# A nanobody on the M68–Q75 face of a response regulator

The target is a response regulator from *Dyadobacter alkalitolerans*.

Target sequence: MFIKTLLKMHILIAEDDQDDQEIIKLALDRLDVNISLKMVENGQQALDYLSLLADDQLPCMAILDMNMPVMNGLQTLELMNAQQRCKQIPKVIFSTSDSADYKAKSLDHGAVDYVVKPLSLKEFVVCLDKMIDYCRGK

Starting nanobody, numbered sequentially along the chain, as is the target: QVQLQESGGGLVQAGGSLRLSCAVSGITFSSSSMYWYRQAPGKQRELVAIITDDGNTQYADSAKGRFTISRDNTKNTVYLQMDNLKPEDTAVYYCNAYLSDSSYWGQGTQVTVSS

A model of the two together, with the target as the first chain:
Amino acid sequence: MFIKTLLKMHILIAEDDQDDQEIIKLALDRLDVNISLKMVENGQQALDYLSLLADDQLPCMAILDMNMPVMNGLQTLELMNAQQRCKQIPKVIFSTSDSADYKAKSLDHGAVDYVVKPLSLKEFVVCLDKMIDYCRGK
Amino acid sequence: QVQLQESGGGLVQAGGSLRLSCAVSGITFSSSSMYWYRQAPGKQRELVAIITDDGNTQYADSAKGRFTISRDNTKNTVYLQMDNLKPEDTAVYYCNAYLSDSSYWGQGTQVTVSS
């Protein structure tokens, strides 16, 4: 039987709002999952971070806020999909807007999901639990 | 009124070079992030290169090593130097400015690379 060493998994999160960063951290603590976080504040920082990683160190998924300074979520999605090493990373757009147009653009440009940010910690826990299924191989 | 005007497109032989320019007015250019996109016939528009307001750059894999994005804030102009052009680079190239959560587009300039 082949036994693989358990690799450390992590999620890349691009979120410029400090309150949302804190809510996301609290929600993942409540889920008690063995997945670490890398938090960045915009799409440029996300791409800079990814450029420092070897291919086997890439995050198991990325969660991208739609509205960020410098490089927004859609622009970040587009650039990641234009780079072969990042194309296979599942990317979820996480937005305060339920705009059908933003959802359609995000999915058309290769996001695996578009999720509207909920208002409460309880709802964030449920929402994040579903999103991290992409790290669980789903 | 915000205006982005691309120029420098044209017909070029494979292996050749072109320099695209995009002149920008109506926004604070020095605070904007600037982007080049392209769209080939029958394909989705794709991001080619980015230069931030502080000069950091990122490239699509198709552009790395051949294309160079740059900016001149004294002329409110972003450039795309395209070297070693290939027929696959044939597309309409679009300039885009991002500032204060708003995105602004130019009309595009045609680049055609013949074999």

Every gain, loss or absence of change described below is a computed estimate, as are the structures themselves; none has been measured.

## CDR3 against the M68–Q75 stretch

The first mutant carries Y98F, in CDR3. In the parent sequence, the side chain of Y98 hydrogen-bonds to the backbone of the target's M68, and its ring packs against the target's V70, N72 and Q75. Phenylalanine keeps the ring and removes only the hydroxyl. Predicted binding is far weaker, and the parent sequence keeps Y98. The model no longer settles on a placement for the mutant, so there are no new contacts to read. The likely reason is the missing hydroxyl, without which the side chain cannot make the bond to M68.

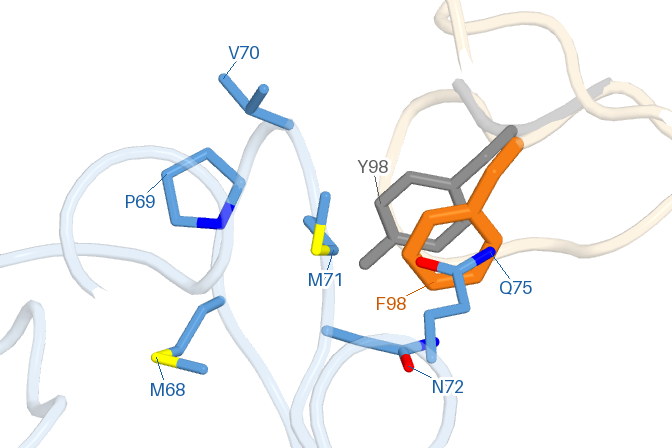
Close-up of Y98F laid onto the parent pose, with the old side chain in gray, the new one in orange and target residues including M68, V70, N72 and Q75 in blue. Throughout, dashed lines are the polar contacts of just the one model drawn; the description keeps to bonds found in a majority of the models.

Two positions earlier in CDR3, the next mutant has N96H. N96 makes only a glancing contact with the target's Q75. The swap replaces a small polar side chain with a larger, aromatic one that is still polar. The modelled interaction gets much weaker, and N96 stays. Again the model offers no dependable arrangement of the two proteins. So slight a contact does not explain so large a loss; the extra bulk of histidine may be hard to fit here.

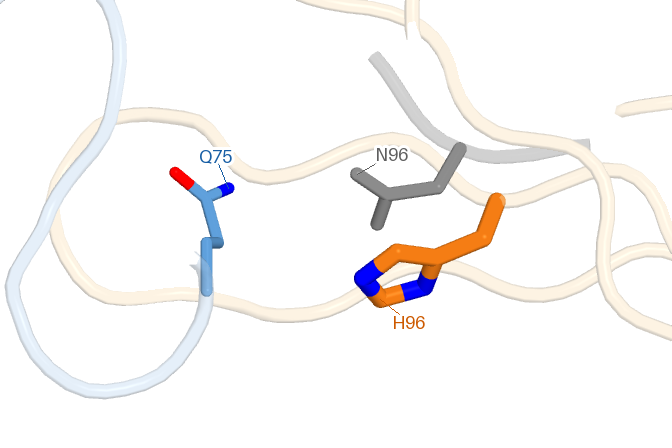
Close-up of N96H beside the target's Q75.

## CDR1 and the end of CDR2

This mutant combines S33D + Y59I. S33, in CDR1, uses its side chain to hydrogen-bond to the backbone of the target's V70. Y59, at the end of CDR2, bonds to the target's Q83 through its own backbone. The first swap adds size and negative charge; the second trades a polar aromatic side chain for a nonpolar aliphatic one. Predicted binding is weaker, and both original residues remain. With no reliable pose, neither contact can be followed into the mutant. Aspartate's charge and extra size may disturb the close approach to V70, but the two swaps were made together and the loss cannot be assigned to either.

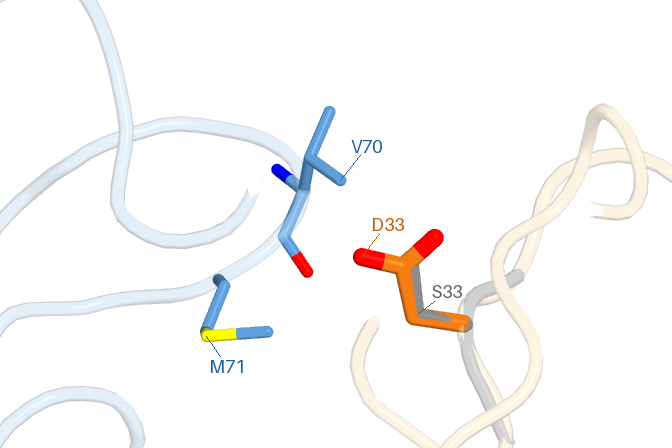
Close-up of S33D laid onto the parent pose, with the target's V70 and M71.

## The outer parts of CDR2 and CDR3

The next mutant joins D53I + D101E. D53, in CDR2, has no lasting contact with the target, while D101, in CDR3, lightly brushes the target's M68. One swap exchanges a charged side chain for a nonpolar one; the other keeps the negative charge and lengthens the side chain. Here predicted binding is stronger, and the parent sequence now carries I53 and E101. I53 still has no lasting contact. E101 packs against the target's N67, although it also lies near the target's D16, which has the same charge. The longer side chain's reach to N67 may help, but the pair was never separated, so neither swap can take the credit.

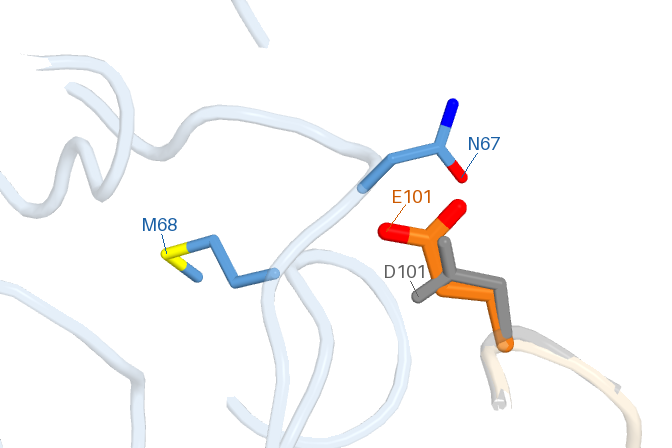
Close-up of D101E, with the target's N67 and M68.

S103D also falls in CDR3, where S103 only grazes the target's Q75. Aspartate is larger than serine and negatively charged. The modelled interaction gets weaker, so S103 is retained. This happens even though D103 forms a hydrogen bond to Q75 that serine did not make. Elsewhere, the binder's L47 no longer packs against the target's E78. The new bond apparently does not make up for what is lost, perhaps including that framework contact.

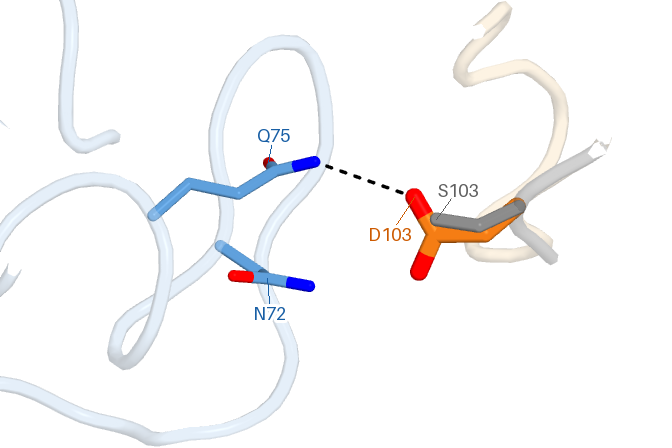
Close-up of S103D, with the target's N72 and Q75.

## Y59 and Y98, at two edges of the interface

Y59N tests the end of CDR2 by itself. The parent residue's recorded contact is the hydrogen bond from its backbone to the target's Q83. Asparagine is smaller and polar, and it has no aromatic ring. Predicted binding is far weaker, and Y59 stays. The model finds no trustworthy pose. Since the bond to Q83 comes from the backbone, which the swap leaves in place chemically, the contacts do not explain the size of the loss.

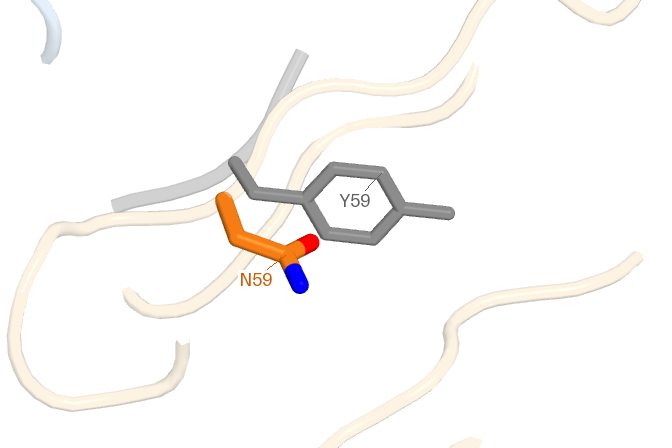
Close-up of Y59N, with no target residue near enough to be drawn.

Two CDR3 swaps come together in N96D + Y98R. N96 touches the target's Q75 only lightly, whereas Y98 bonds to the backbone of M68 and packs against V70, N72 and Q75 of the target. The mutant places a negative charge at 96 and a positive one at 98. The modelled interaction gets much weaker, leaving the parent sequence as it was. No settled pose emerges. Replacing an aromatic ring with a charged, flexible chain may cost the packing on V70, but this mutant cannot separate the effect of R98 from that of D96.

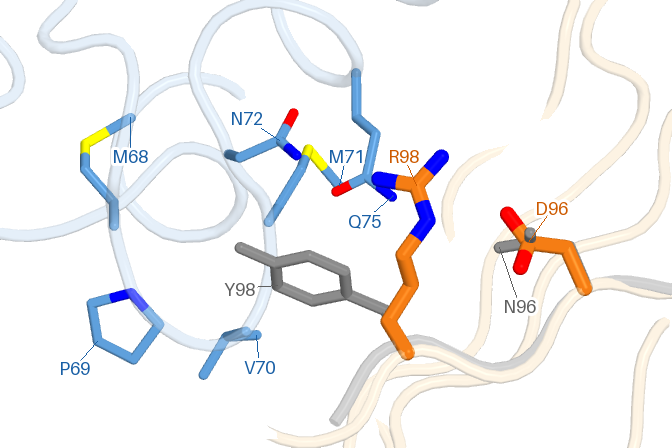
Close-up of Y98R and N96D laid onto the parent pose, with target residues including M68, V70, N72 and Q75.

Arginine returns at the same position in Y59L + Y98R, now paired with a change in CDR2. The parent residues are the tyrosine whose backbone bonds to the target's Q83 and the tyrosine that reaches M68 and V70. Predicted binding is far weaker once more, and both tyrosines are kept. The complex cannot be placed with confidence. R98 is common to this mutant and the previous one, which makes it a suspect, yet it always came with a second swap and its own share stays unknown.

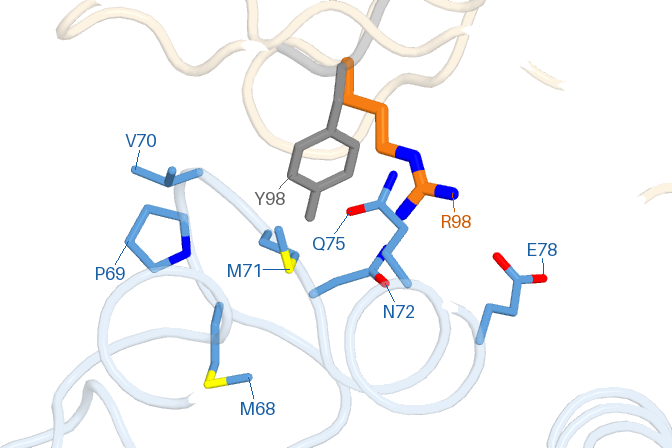
Close-up of Y98R laid onto the parent pose, with target residues including M68, V70, Q75 and E78.

In Y98L, the same CDR3 position receives a nonpolar side chain without a ring or a hydroxyl. The tyrosine it replaces makes the side-chain bond to the M68 backbone and packs on the target's V70, N72 and Q75. The modelled interaction gets weaker, though not by the large margin seen with phenylalanine, and Y98 remains. This time a pose can be read: L98 packs against V70 and M71, and the binder's N96 gains a hydrogen bond to Q75. Leucine can still offer a nonpolar surface to V70, but it cannot replace the lost polar contact with M68. Why it fares better than phenylalanine is not evident from the contacts.

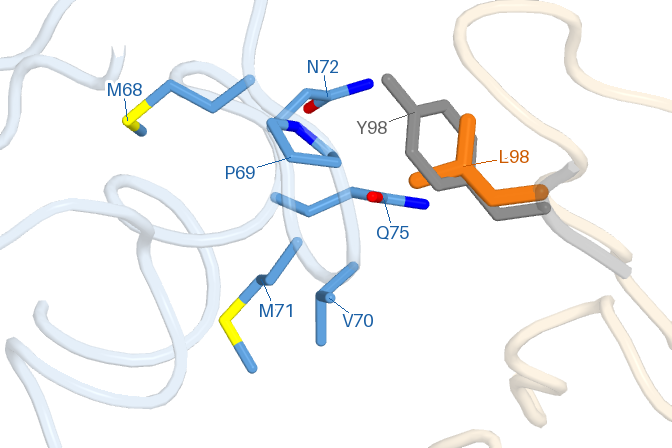
Close-up of Y98L, with target residues including M68, V70, M71 and Q75.

Y98W enlarges the aromatic group instead. The parent tyrosine has the same contacts as before: M68 through a hydrogen bond, and V70, N72 and Q75 through packing. Tryptophan retains aromatic character but is bulkier and has no hydroxyl. Predicted binding is far weaker, so the tyrosine stays in place. The modelled complex loses any clear placement. The larger ring system probably does not fit the space that tyrosine occupies.

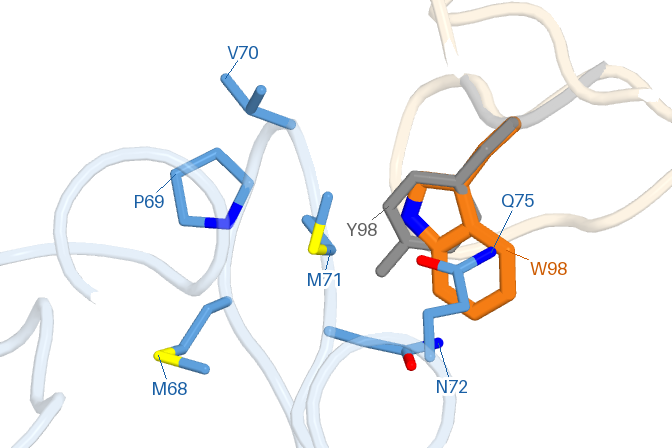
Close-up of Y98W laid onto the parent pose, with target residues including M68, V70, N72 and Q75.

## The centre of CDR2, and S33 beside it

I50L + T57V changes two CDR2 residues. I50 packs against the target's M71, and T57 only skims the target's Q44. The first swap alters the shape of a nonpolar side chain with almost no change in size; the second replaces threonine's hydroxyl with a methyl group. The modelled interaction gets much weaker, and I50 and T57 are retained. No pose is firm enough to show new contacts. Leucine's different branching may suit M71 less well, but the responsibility could lie with either swap or with both.

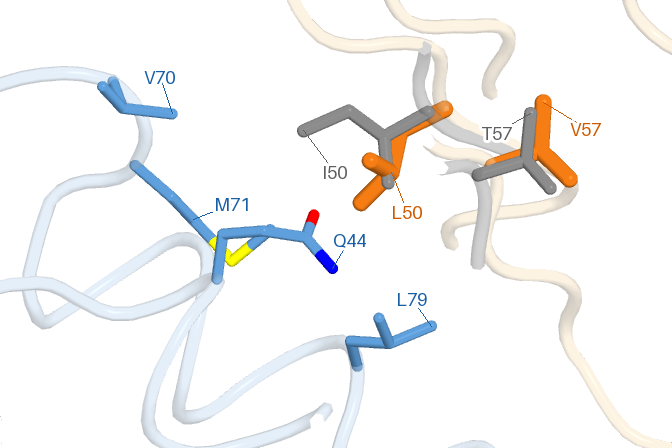
Close-up of I50L and T57V, with the target's Q44, V70, M71 and L79.

S33N returns to CDR1, now without a second swap. Serine's side chain bonds to the backbone of the target's V70. Asparagine is also polar and can form hydrogen bonds, but it is larger. Predicted binding is far weaker, and serine remains. The prediction no longer gives a usable pose. Since asparagine keeps the ability to hydrogen-bond, its extra size is the more likely difficulty.

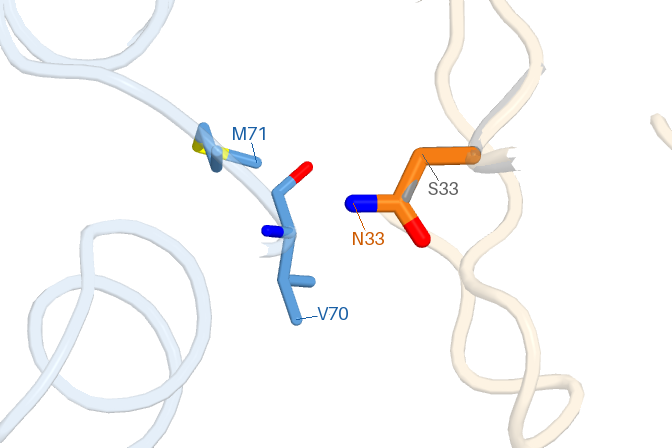
Close-up of S33N laid onto the parent pose, with the target's V70 and M71.

In N56E, a neutral CDR2 side chain that packs against the target's Q44 becomes longer and negatively charged. The modelled interaction gets much weaker, so N56 is kept. The mutant has no well-defined arrangement on the target. The target's acidic D48 lies nearby, and repulsion between like charges is a possible cause.

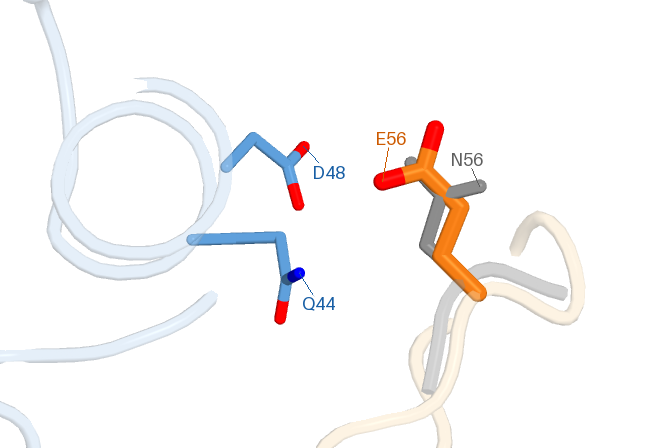
Close-up of N56E, with the target's Q44 and D48.

## From CDR3 to the helix at Q75

Y98T keeps a hydroxyl at position 98 but puts it on a much smaller side chain with no ring. The tyrosine in the parent sequence both bonds to the M68 backbone and packs on V70, N72 and Q75 of the target. Predicted binding is far weaker, and Y98 stays. The contacts cannot be traced, because no placement stands out. Threonine is probably too small to replace the tyrosine's reach and packing, even with its hydroxyl.

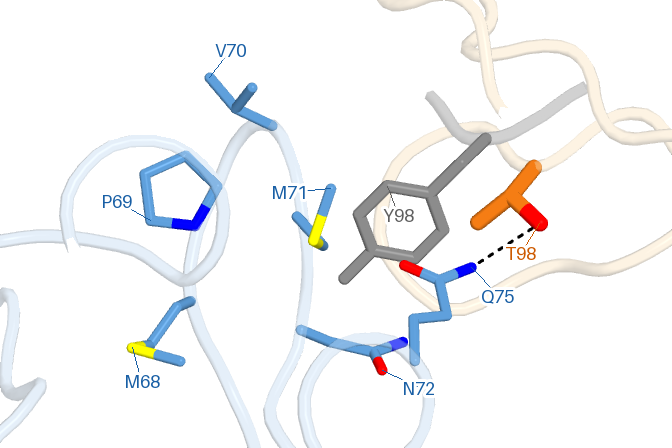
Close-up of Y98T, with target residues including M68, V70, N72 and Q75.

The other swap in this region is Y35L, in CDR1. Y35 hydrogen-bonds to the backbone of the target's V70 and to Q75, and it also packs against Q75. Leucine can make neither of those side-chain bonds. Predicted binding is much stronger, and L35 joins I53 and E101 in the parent sequence. L35 still packs on Q75, and the binder's L47 now packs there too. The contact list alone does not account for so large a gain, since two hydrogen bonds disappear. One possibility is that a smaller, nonpolar side chain sits here more easily than one with a hydroxyl to accommodate.

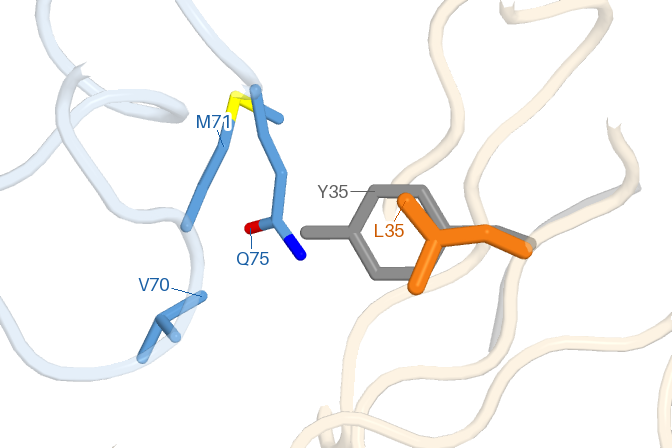
Close-up of Y35L, with the target's V70, M71 and Q75.

## CDR2 along the target's helices, and CDR1 at V70

Y59S revisits the end of CDR2 in this newer parent sequence. Y59 bonds to the target's Q83 through its backbone, and serine removes most of the side chain. Predicted binding is about the same, so Y59 is kept. S59 makes the same backbone bond to Q83. That fits a position whose recorded contact does not depend on the tyrosine ring, although it leaves the earlier loss with asparagine unexplained.

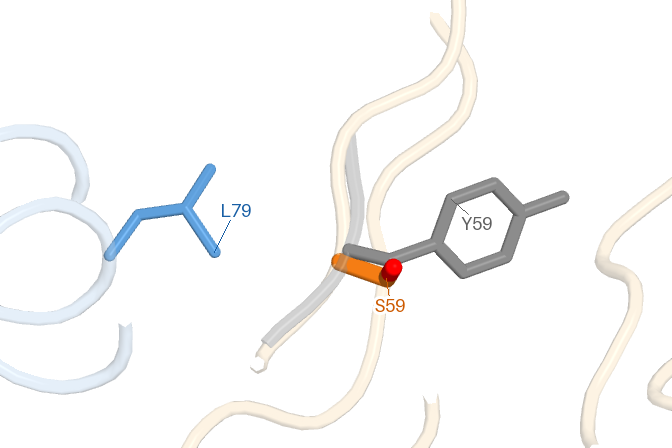
Close-up of Y59S, with the target's L79.

One residue earlier, the mutant is Q58Y. Q58 packs on the target's L47 and L79 and hydrogen-bonds to Q83. Tyrosine is larger and aromatic, with a hydroxyl at its end. The modelled interaction gets stronger, and Y58 is carried forward. It packs on the target's Q44, L47, D48, M71 and L79, and hydrogen-bonds to D48. The binder's D54 also gains a bond to the target's Q44, while the binder's L47 loses its packing on Q75 and N56 its packing on Q44. The broader contact made by a large, partly polar ring probably outweighs those losses.

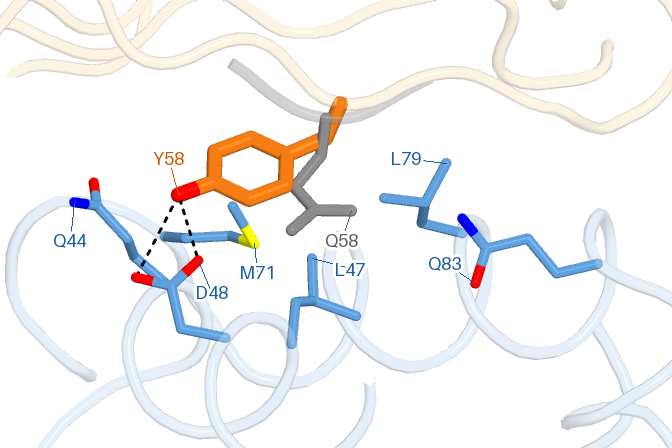
Close-up of Q58Y, with target residues including Q44, L47, D48, M71 and L79.

S33F places a large aromatic side chain in CDR1, where serine bonds to the backbone of the target's V70. Predicted binding is far weaker, and S33 stays. The mutant yields no convincing pose. Phenylalanine cannot make serine's hydrogen bond, and its bulk is probably too great for this spot.

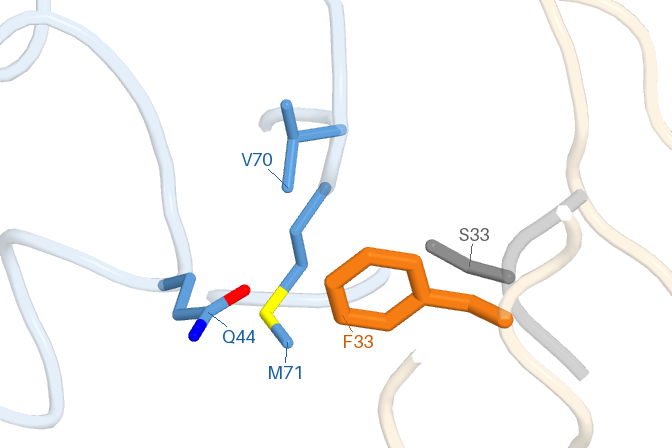
Close-up of S33F, with the target's Q44, V70 and M71.

## The resulting complex

The best design overall carries Y35L + D53I + Q58Y + D101E. Its predicted binding is much stronger than that of the starting nanobody, and its modelled interface is confident.

Final nanobody: QVQLQESGGGLVQAGGSLRLSCAVSGITFSSSSMLWYRQAPGKQRELVAIITIDGNTYYADSAKGRFTISRDNTKNTVYLQMDNLKPEDTAVYYCNAYLSESSYWGQGTQVTVSS

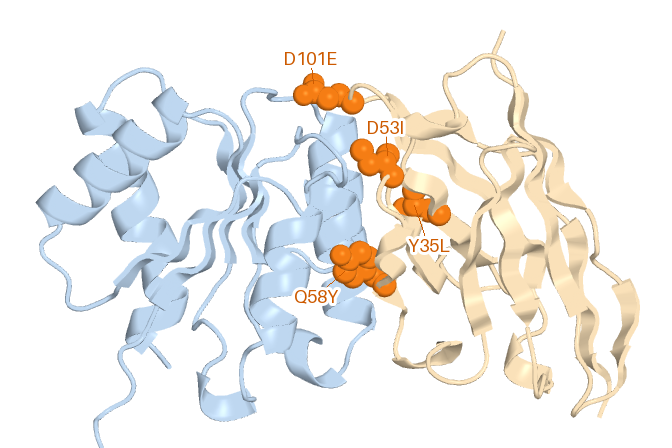
The whole final complex, with the target in pale blue, the binder in pale orange and the side chains that differ from the start as orange spheres.

## What this target wants from a binder

The predictions favor a tyrosine at binder position 98, where a ring packs around the target's V70 and a hydroxyl reaches the M68 backbone. Phenylalanine, tryptophan, leucine and threonine each weaken predicted binding when tried alone, leucine least. Arginine appears only in losing pairs.

Position 33 favors a small side chain that can hydrogen-bond to the V70 backbone. Asparagine and phenylalanine are both much worse in the predictions; aspartate was tested only alongside Y59I. At position 35, by contrast, nonpolar leucine against the target's Q75 is preferred to tyrosine.

In CDR2, position 58 favors a large aromatic side chain with a polar end, able to cover the target's L47, M71 and L79 and bond to D48. Position 59 meets Q83 through its backbone and accepts serine, but asparagine fared badly in an earlier parent sequence, so tolerance there is limited. I50 and T57 are best kept, though their swaps were tested only together.

The predictions advise against added negative charge at positions 56 and 103, and against histidine at 96. Acid is not excluded everywhere: E101 belongs to a favorable pair with I53, whose separate contributions remain unknown. The framework contacts from Y37 and L47 to the target's E78, and from D61 to A82, Q83 and Q84, were never tested by substitution. Keeping them is the cautious choice.